User: The target is the bacterial Pleckstrin homology domain-containing protein from Erysipelotrichaceae.
Target sequence: MKPKGESEMADQNENPVWTLTGKTNVPVSVEAILADGERVLGAYKTIRDALVLTDRRLVLYDVEGLMGASQTIRTIPYRAIESFSIQNKGIGKEGLEILTRSQTISLKVDRSCDIDEMAKILAKSCV
Starting minibinder: SIRAKLGFSAEKLDKVIDKIKKIDYDEDEAAKILKEIERKDYDFLRKLMGILLDMLDNNEEDAFADNADYYYLLMYIILKRMEELAQ

A model of the two together, with the target as the first chain:
């Protein structure tokens, strides 16, 4: 049996669990790929990753490696989102699940982070 | 104690431990780091911990930038794994 070490690819249709704890500045590398006139509506952070919602698409900024030597930027146009759901459990972190054709994006949202803002952006954008 | 035998400055290790007590990290994020750390042997972890502690000495703001909480969590997980492996 040859151990195939972990892939450097962060996600091959596996669904990472992200815990969003607050707002953040848009990562420089995400800013660099925004189209002319594209507006950022919200940017939210985990311990080192970021979710950016623009007026056109959802962007996942996924930092890779123990020392953060590389990153993957995934963009998902809102038309590729099939549904989203909000789960409020009364205690603990809230849940926001976004279903796309290629993957399910599972987010835990700390109560200090504005899940209602995210949901309003998604509701307006996923028309 | 096992920690004293790891070959790092006690003052640096105490700084990491004291800082992590003040960081409200999510267990799922910690589990991702632990999964990667469990794949490494002791010699790798010792070298990596040395690099991280040296970065901490040089200027935390420059070395860790906006990711300081991540790097303190990383160092803490490495420390605990090294202690486990040294038993």
């Amino acid at each position: 049996m040859k151990p195939k070490g972990e892939s450097e690819m962060a996600d091959q249709n596996e669904n990472p669990v992200w815990t969003l704890t607050g707002k953040t500045n848009v990562p420089v590398s995400v800013e660099a790929i925004l189209a002319d006139g594209e507006r950022v509506l919200g940017a939210y952070k985990t311990i080192r990753d970021a979710l950016v919602l623009t007026d056109r698409r959802l962007v996942l900024y996924d930092v890779e490696g123990l020392m953060g030597a590389s990153q993957t930027i995934r963009t998902i146009p809102y038309r590729a989102i099939e549904s989203f759901s909000i789960q409020n459990k009364g205690i603990g972190k809230e849940g926001l699940e976004i279903l796309t054709r290629s993957q399910t994006i599972s987010l835990k949202v700390d109560r200090s982070c504005d899940i209602d803002e995210m949901a309003k952006i998604l509701a307006k954008s996923c028309v | 104690s096992i920690r004293a035998k790891l070959g790092f400055s006690a003052e640096k290790l105490d700084k990491v431990i004291d800082k992590i007590k003040k960081i409200d990290y999510d267990e799922d994020e910690a589990a991702k780091i632990l999964k990667e750390i469990e794949r490494k042997d002791y010699d790798f972890l010792r070298k990596l911990m040395g690099i991280l502690l040296d970065m901490l000495d040089n200027n935390e703001e420059d070395a860790f930038a906006d990711n300081a909480d991540y790097y303190y969590l990383l160092m803490y997980i490495i420390l605990k794994r090294m202690e486990e492996l040294a038993q």

Reply: All structures and binding effects here are model predictions, and experiments might show otherwise.

User: What does p.Leu48Gln do to the binder? Leu48, in helix 4, rests against target Met67.

Reply: Predicted affinity decreases sharply. Gln48 only grazes that methionine, the binder shifts, and its Met55 loses the same partner. This pose probably depends on nonpolar packing that an amide supplies poorly.

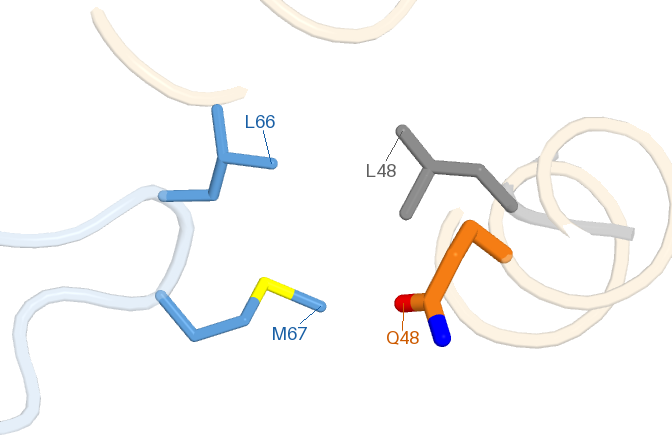
Binder p.Leu48Gln near target Leu66 and Met67, with the old side chain gray, the new one orange and target residues blue. Here and below, any dashes link polar atoms that lie close in one sampled model; a bond that most other predictions lack is treated as absent in the text.

User: What about p.Glu36Ala, p.Leu48Tyr and p.Asp69Glu together? The original residues touch target Leu66, Met67 and, faintly, Ile47, respectively.

Reply: This mutant is far inferior by the score. No reliable binding arrangement emerges, so its contacts are unknown and no single replacement can be blamed.

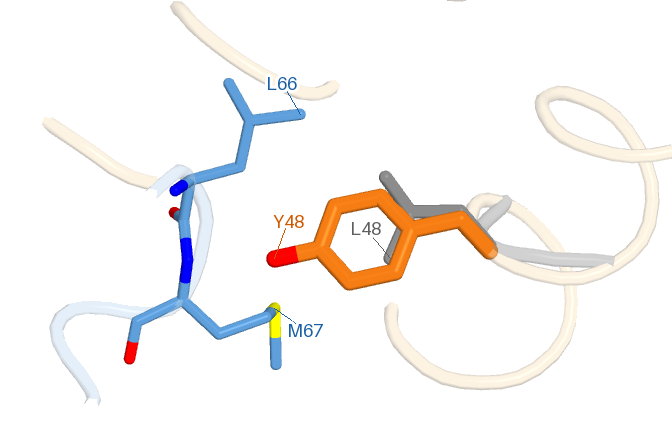
Binder p.Leu48Tyr on the earlier pose, with target Leu66 and Met67.

User: Take p.Asp28Leu, p.Glu29Met and p.Glu36Trp in helix 3. Asp28 forms a salt bridge with target Lys108. Glu29 hydrogen-bonds to the target's Thr19 backbone and touches its Ile47, near its like-charged Asp49. Glu36 meets target Leu66.

Reply: Predicted binding is much weaker, and the placement is uncertain. Trading three acids for hydrophobic residues may sacrifice polar contacts that orient the helix.

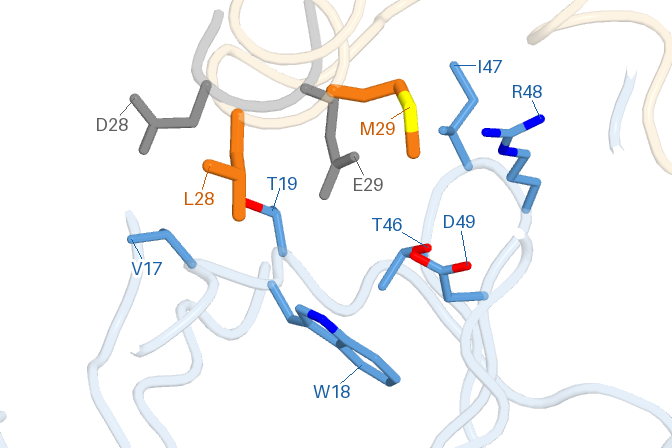
Binder p.Glu29Met and p.Asp28Leu on the earlier pose, with target Val17 to Thr19 and Thr46 to Asp49.

User: And p.Lys40Asn with p.Leu52Phe? Loop residue Lys40 brushes target Leu66, while Leu52 in helix 4 contacts target Met67.

Reply: The pair is predicted to be strongly deleterious. The model finds no dependable pose. A ring could crowd target Met67, but the loop replacement may matter too.

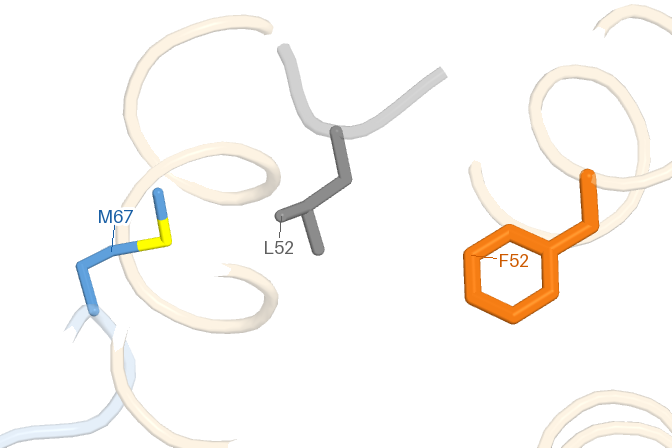
Binder p.Leu52Phe on the earlier pose, with target Met67.

User: How does p.Lys32His fare? Lys32, in helix 3, hydrogen-bonds to the backbone of target Val17.

Reply: Predicted affinity decreases. His32 lies against target Pro16, but the binder moves, breaking the links from its Asp26 to target Lys108 and its Glu29 to target Thr19. In this setting, the ring contact apparently cannot repay those losses.

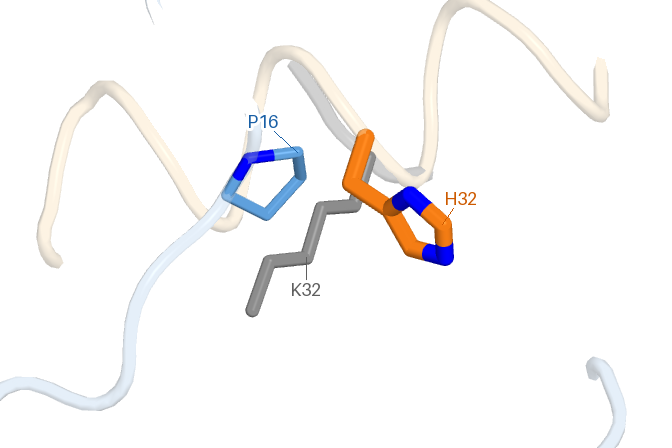
Binder p.Lys32His by target Pro16, with the old binder overlaid on the new pose.

User: Consider p.Asp26Leu, p.Arg39Tyr and p.Leu73Ile. Loop residue Asp26 hydrogen-bonds to target Thr19 and pairs with target Lys93 and Lys108. Arg39 has no consistent partner, and Leu73 skims target Ile47.

Reply: By the score, this mutant is greatly inferior. Leu26 and Tyr39 make no lasting contacts, and Ile73 still skims. The binder shifts, bringing its Tyr25 to target Lys93 and Asp110 but losing several polar links along helix 3. Removing the acid plausibly contributes, though it is not isolated.

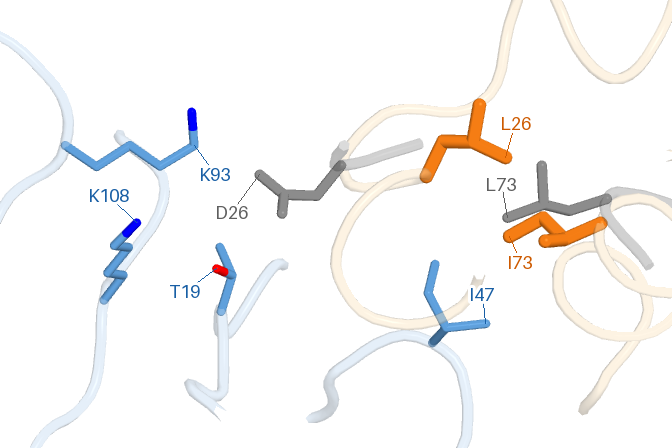
Binder p.Asp26Leu and p.Leu73Ile, with target Thr19, Ile47, Lys93 and Lys108.

User: What about p.Arg39Phe alone? That helix 3 arginine has no regular contact with the target.

Reply: Predicted binding is far weaker, with no trustworthy pose. The contacts do not explain why.

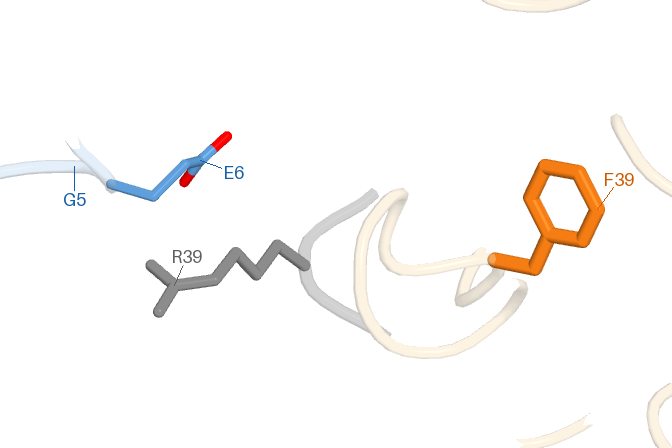
Binder p.Arg39Phe on the earlier pose, with target Gly5 and Glu6.

User: Suppose we combine p.Glu29Phe and p.Glu36Asn. Glu29 touches target Thr19 and Ile47, and Glu36 touches target Leu66.

Reply: Predicted affinity decreases steeply, and the binding position is unresolved. Phenylalanine cannot reproduce the side-chain hydrogen bond to target Thr19, which may be part of the cost.

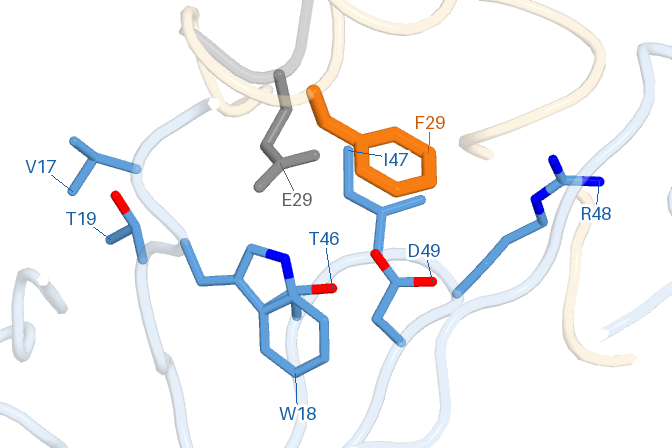
Binder p.Glu29Phe, with target Val17 to Thr19 and Thr46 to Asp49.

User: And p.Asp28Gly, at the residue paired with target Lys108?

Reply: It is predicted to be deleterious. Gly28 scarcely reaches target Pro16 and Val17. As the binder shifts, its Glu29 and Lys32 gain salt bridges to target Arg48 and Asp49, but its Asp26 leaves target Thr19 and Lys93. The acid probably helps position this region, and glycine may also loosen the helix.

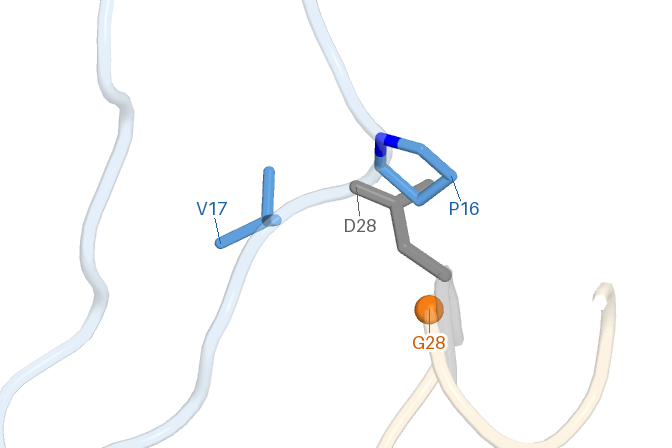
Binder p.Asp28Gly by target Pro16 and Val17, with the old binder overlaid on the new pose.

User: What happens with p.Arg39His and p.Leu74Tyr? Arg39 lacks a stable partner, while Leu74 in helix 5 sits against target Leu66.

Reply: This mutant is markedly inferior by the score and has no convincing pose. Tyrosine may be too bulky there, but replacing Arg39 alone is already costly in the predictions.

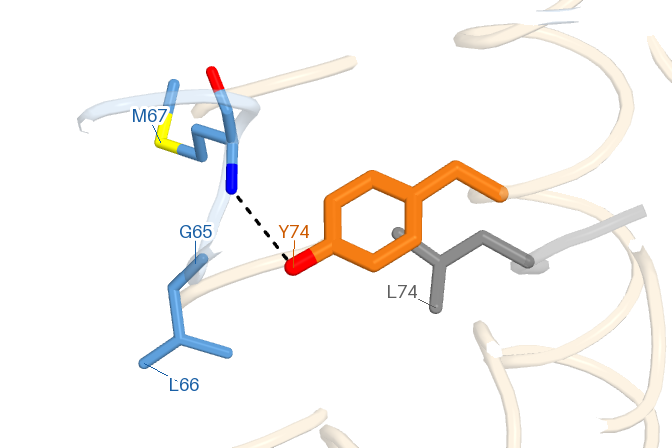
Binder p.Leu74Tyr, with target Gly65, Leu66 and Met67.

User: How about p.Asp28Leu with p.Leu52Tyr? The original residues contact target Lys108 and Met67, respectively.

Reply: Predicted binding is much weaker, and the model cannot place the binder reliably. Losing a charge pair, crowding the methionine, or both could be responsible.

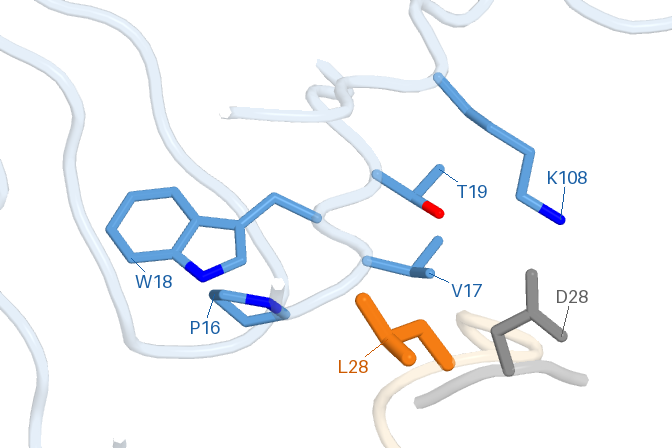
Binder p.Asp28Leu on the earlier pose, with target Pro16 to Thr19 and Lys108.

User: Take p.Asp66Phe and p.Asn67Leu in helix 5. Asp66 makes no sustained contact, and Asn67 lightly touches target Ile47 and Arg48.

Reply: Predicted affinity increases, and this mutant replaces the starting design as the current lead. Phe66 nestles among target Thr24, Pro27, Arg48, Asp49, Ala50 and Tyr61, while Leu67 meets target Arg48 and Val63. The pose shifts, and binder Lys32 loses its hydrogen bond to target Val17. Covering this largely unused surface with nonpolar side chains likely explains the gain, though their shares are unknown.

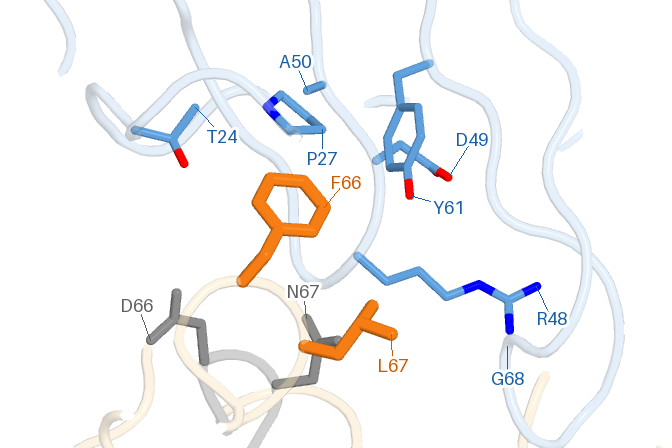
Binder p.Asp66Phe and p.Asn67Leu, with target Thr24, Pro27, Arg48, Asp49, Ala50, Tyr61 and Gly68.

User: On that design, what does p.Glu29Asp do? Glu29 now touches target Ile47 and lies near the negative charge of target Asp49.

Reply: It is predicted to be neutral, so the current lead stays. Asp29 keeps the isoleucine contact and sits clear of the like charge, suggesting that either acid fits.

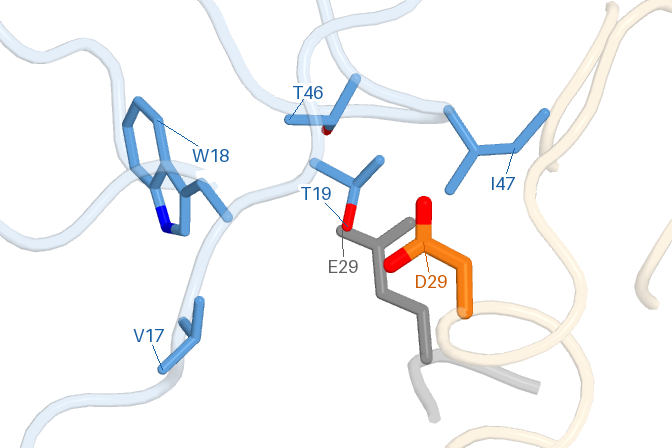
Binder p.Glu29Asp, with target Val17 to Thr19, Thr46 and Ile47.

User: And p.Ile37Val, p.Tyr70His and p.Leu73Tyr? Ile37 contacts target Leu66, and Leu73 target Ile47. Tyr70 lies against both and target Arg48, hydrogen-bonding to that arginine and the leucine's backbone.

Reply: Predicted binding is far weaker than for the current lead. Val37 hardly reaches target Leu66. His70 keeps the backbone bond and arginine packing but loses its other contacts, while Tyr73 still meets target Ile47. Smaller side chains at 37 and 70 may leave this hydrophobic patch poorly covered.

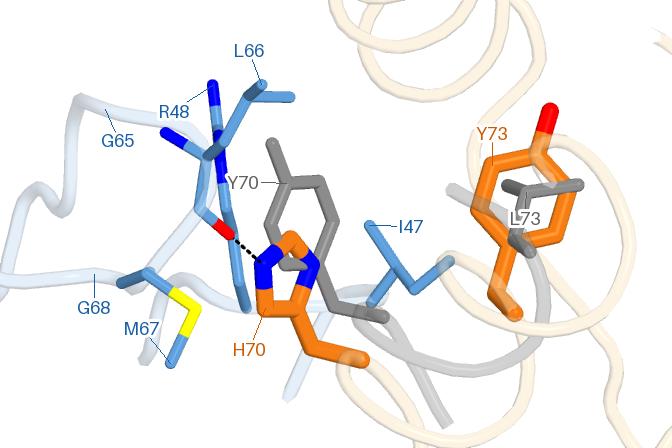
Binder p.Tyr70His and p.Leu73Tyr, with target Ile47, Arg48 and Gly65 to Gly68.

User: What about p.Asp24Lys, p.Glu29Asp and p.Leu48Gln? Loop residue Asp24 lies near like-charged target Asp110, Glu29 touches target Ile47, and Leu48 contacts target Leu66 and Met67.

Reply: This mutant is superior by the score and becomes the current lead, carrying all three replacements. Lys24 forms a salt bridge with target Asp110, hydrogen-bonds to target Ser112 and touches target Thr21. Asp29 stays on target Ile47, and Gln48 just brushes target Met67. Relieving the repulsion is a plausible cause, though not isolated. Gln48, costly in the starting design, may be tolerable now that helix 5 has more contacts.

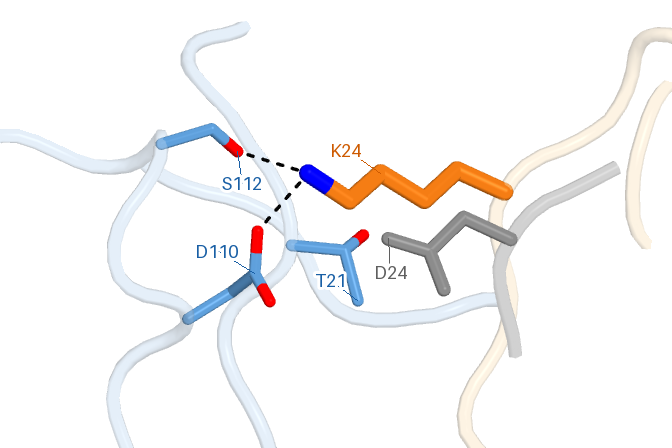
Binder p.Asp24Lys, with target Thr21, Asp110 and Ser112.

User: How do p.Asp26Glu and p.Ile51Trp compare? Asp26 touches target Thr19 and pairs with target Lys93, while Ile51 in helix 4 has no persistent partner.

Reply: Predicted affinity decreases relative to the current lead. Glu26 keeps both contacts and adds target Thr21, but approaches target Asp110. Trp51 reaches target Met67. Charge repulsion or the ring's bulk could outweigh the extra packing.

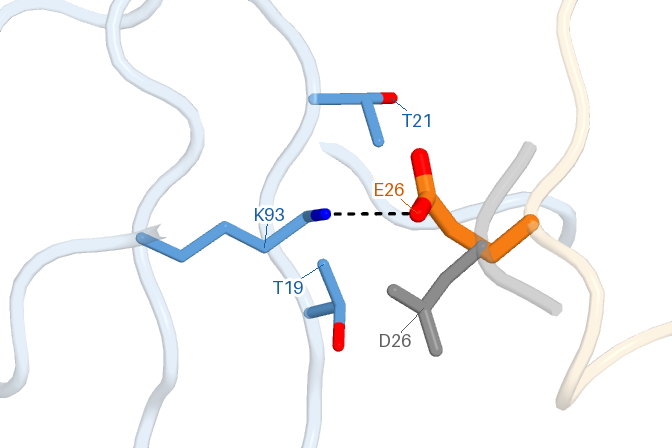
Binder p.Asp26Glu, with target Thr19, Thr21 and Lys93.

User: What does p.Lys32His do on the current lead, where Lys32 only grazes target Val17?

Reply: Here it is predicted to be beneficial, and it is kept. His32 stacks against target Pro16 and Trp18. The binder shifts, and its Lys24 exchanges the salt bridge with target Asp110 for a hydrogen bond to the target's Thr21 backbone. Unlike in the starting design, Lys32 has no hydrogen bond to surrender and the histidine reaches a second ring, which may explain the reversal.

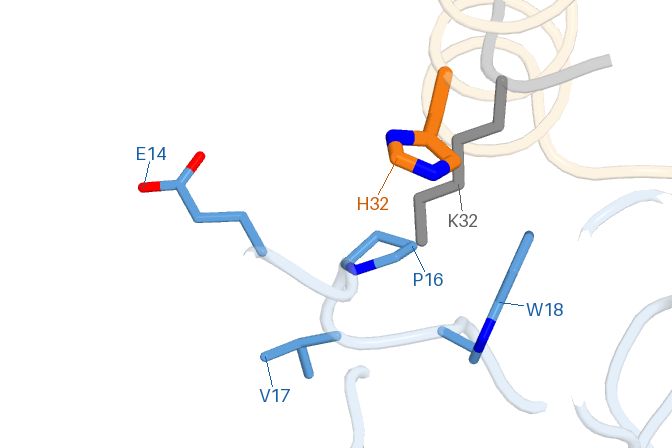
Binder p.Lys32His, with target Glu14, Pro16, Val17 and Trp18.

User: Which design is best overall?

Reply: That mutant, which carries p.Asp24Lys, p.Glu29Asp, p.Lys32His, p.Leu48Gln, p.Asp66Phe and p.Asn67Leu. Its predicted binding is far stronger than the starting design's, and its interface is modelled with confidence.
Final sequence: SIRAKLGFSAEKLDKVIDKIKKIKYDEDDAAHILKEIERKDYDFLRKQMGILLDMLDNNEEDAFAFLADYYYLLMYIILKRMEELAQ

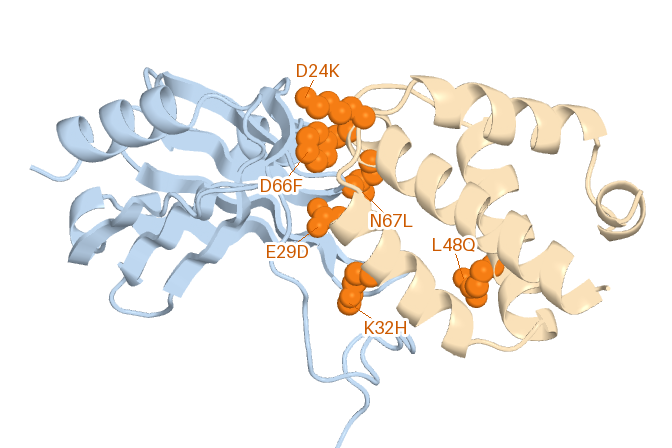
The final complex, with the target pale blue, the binder pale orange and side chains differing from the start as orange spheres.

User: What does this target want from a binder?

Reply: The predictions favor a hydrophobic helix 5: an aromatic at 66 by target Pro27, Ala50 and Tyr61, and leucine at 67 by target Val63. Tyr70 supplies both packing and hydrogen bonds around target Ile47, Arg48 and Leu66. Aliphatic residues at binder 37, 73 and 74 cover target Ile47, Leu66 and Met67.

Along the loop and helix 3, they favor lysine at 24 near target Thr21 and Ser112, aspartates at 26 and 28 facing target Lys93, and an acid at 29 hydrogen-bonding to target Thr19. Histidine suits 32 when it can reach both target Pro16 and Trp18.

They disfavor removing Asp28 or putting phenylalanine at 39. With less certainty, since these replacements come in combinations, they disfavor hydrophobic residues at 26 and 29, rings at 52 and 74, and shrinking Tyr70. Positions 32 and 48 depend on the surrounding design, so replacements there need reassessing whenever the pose changes.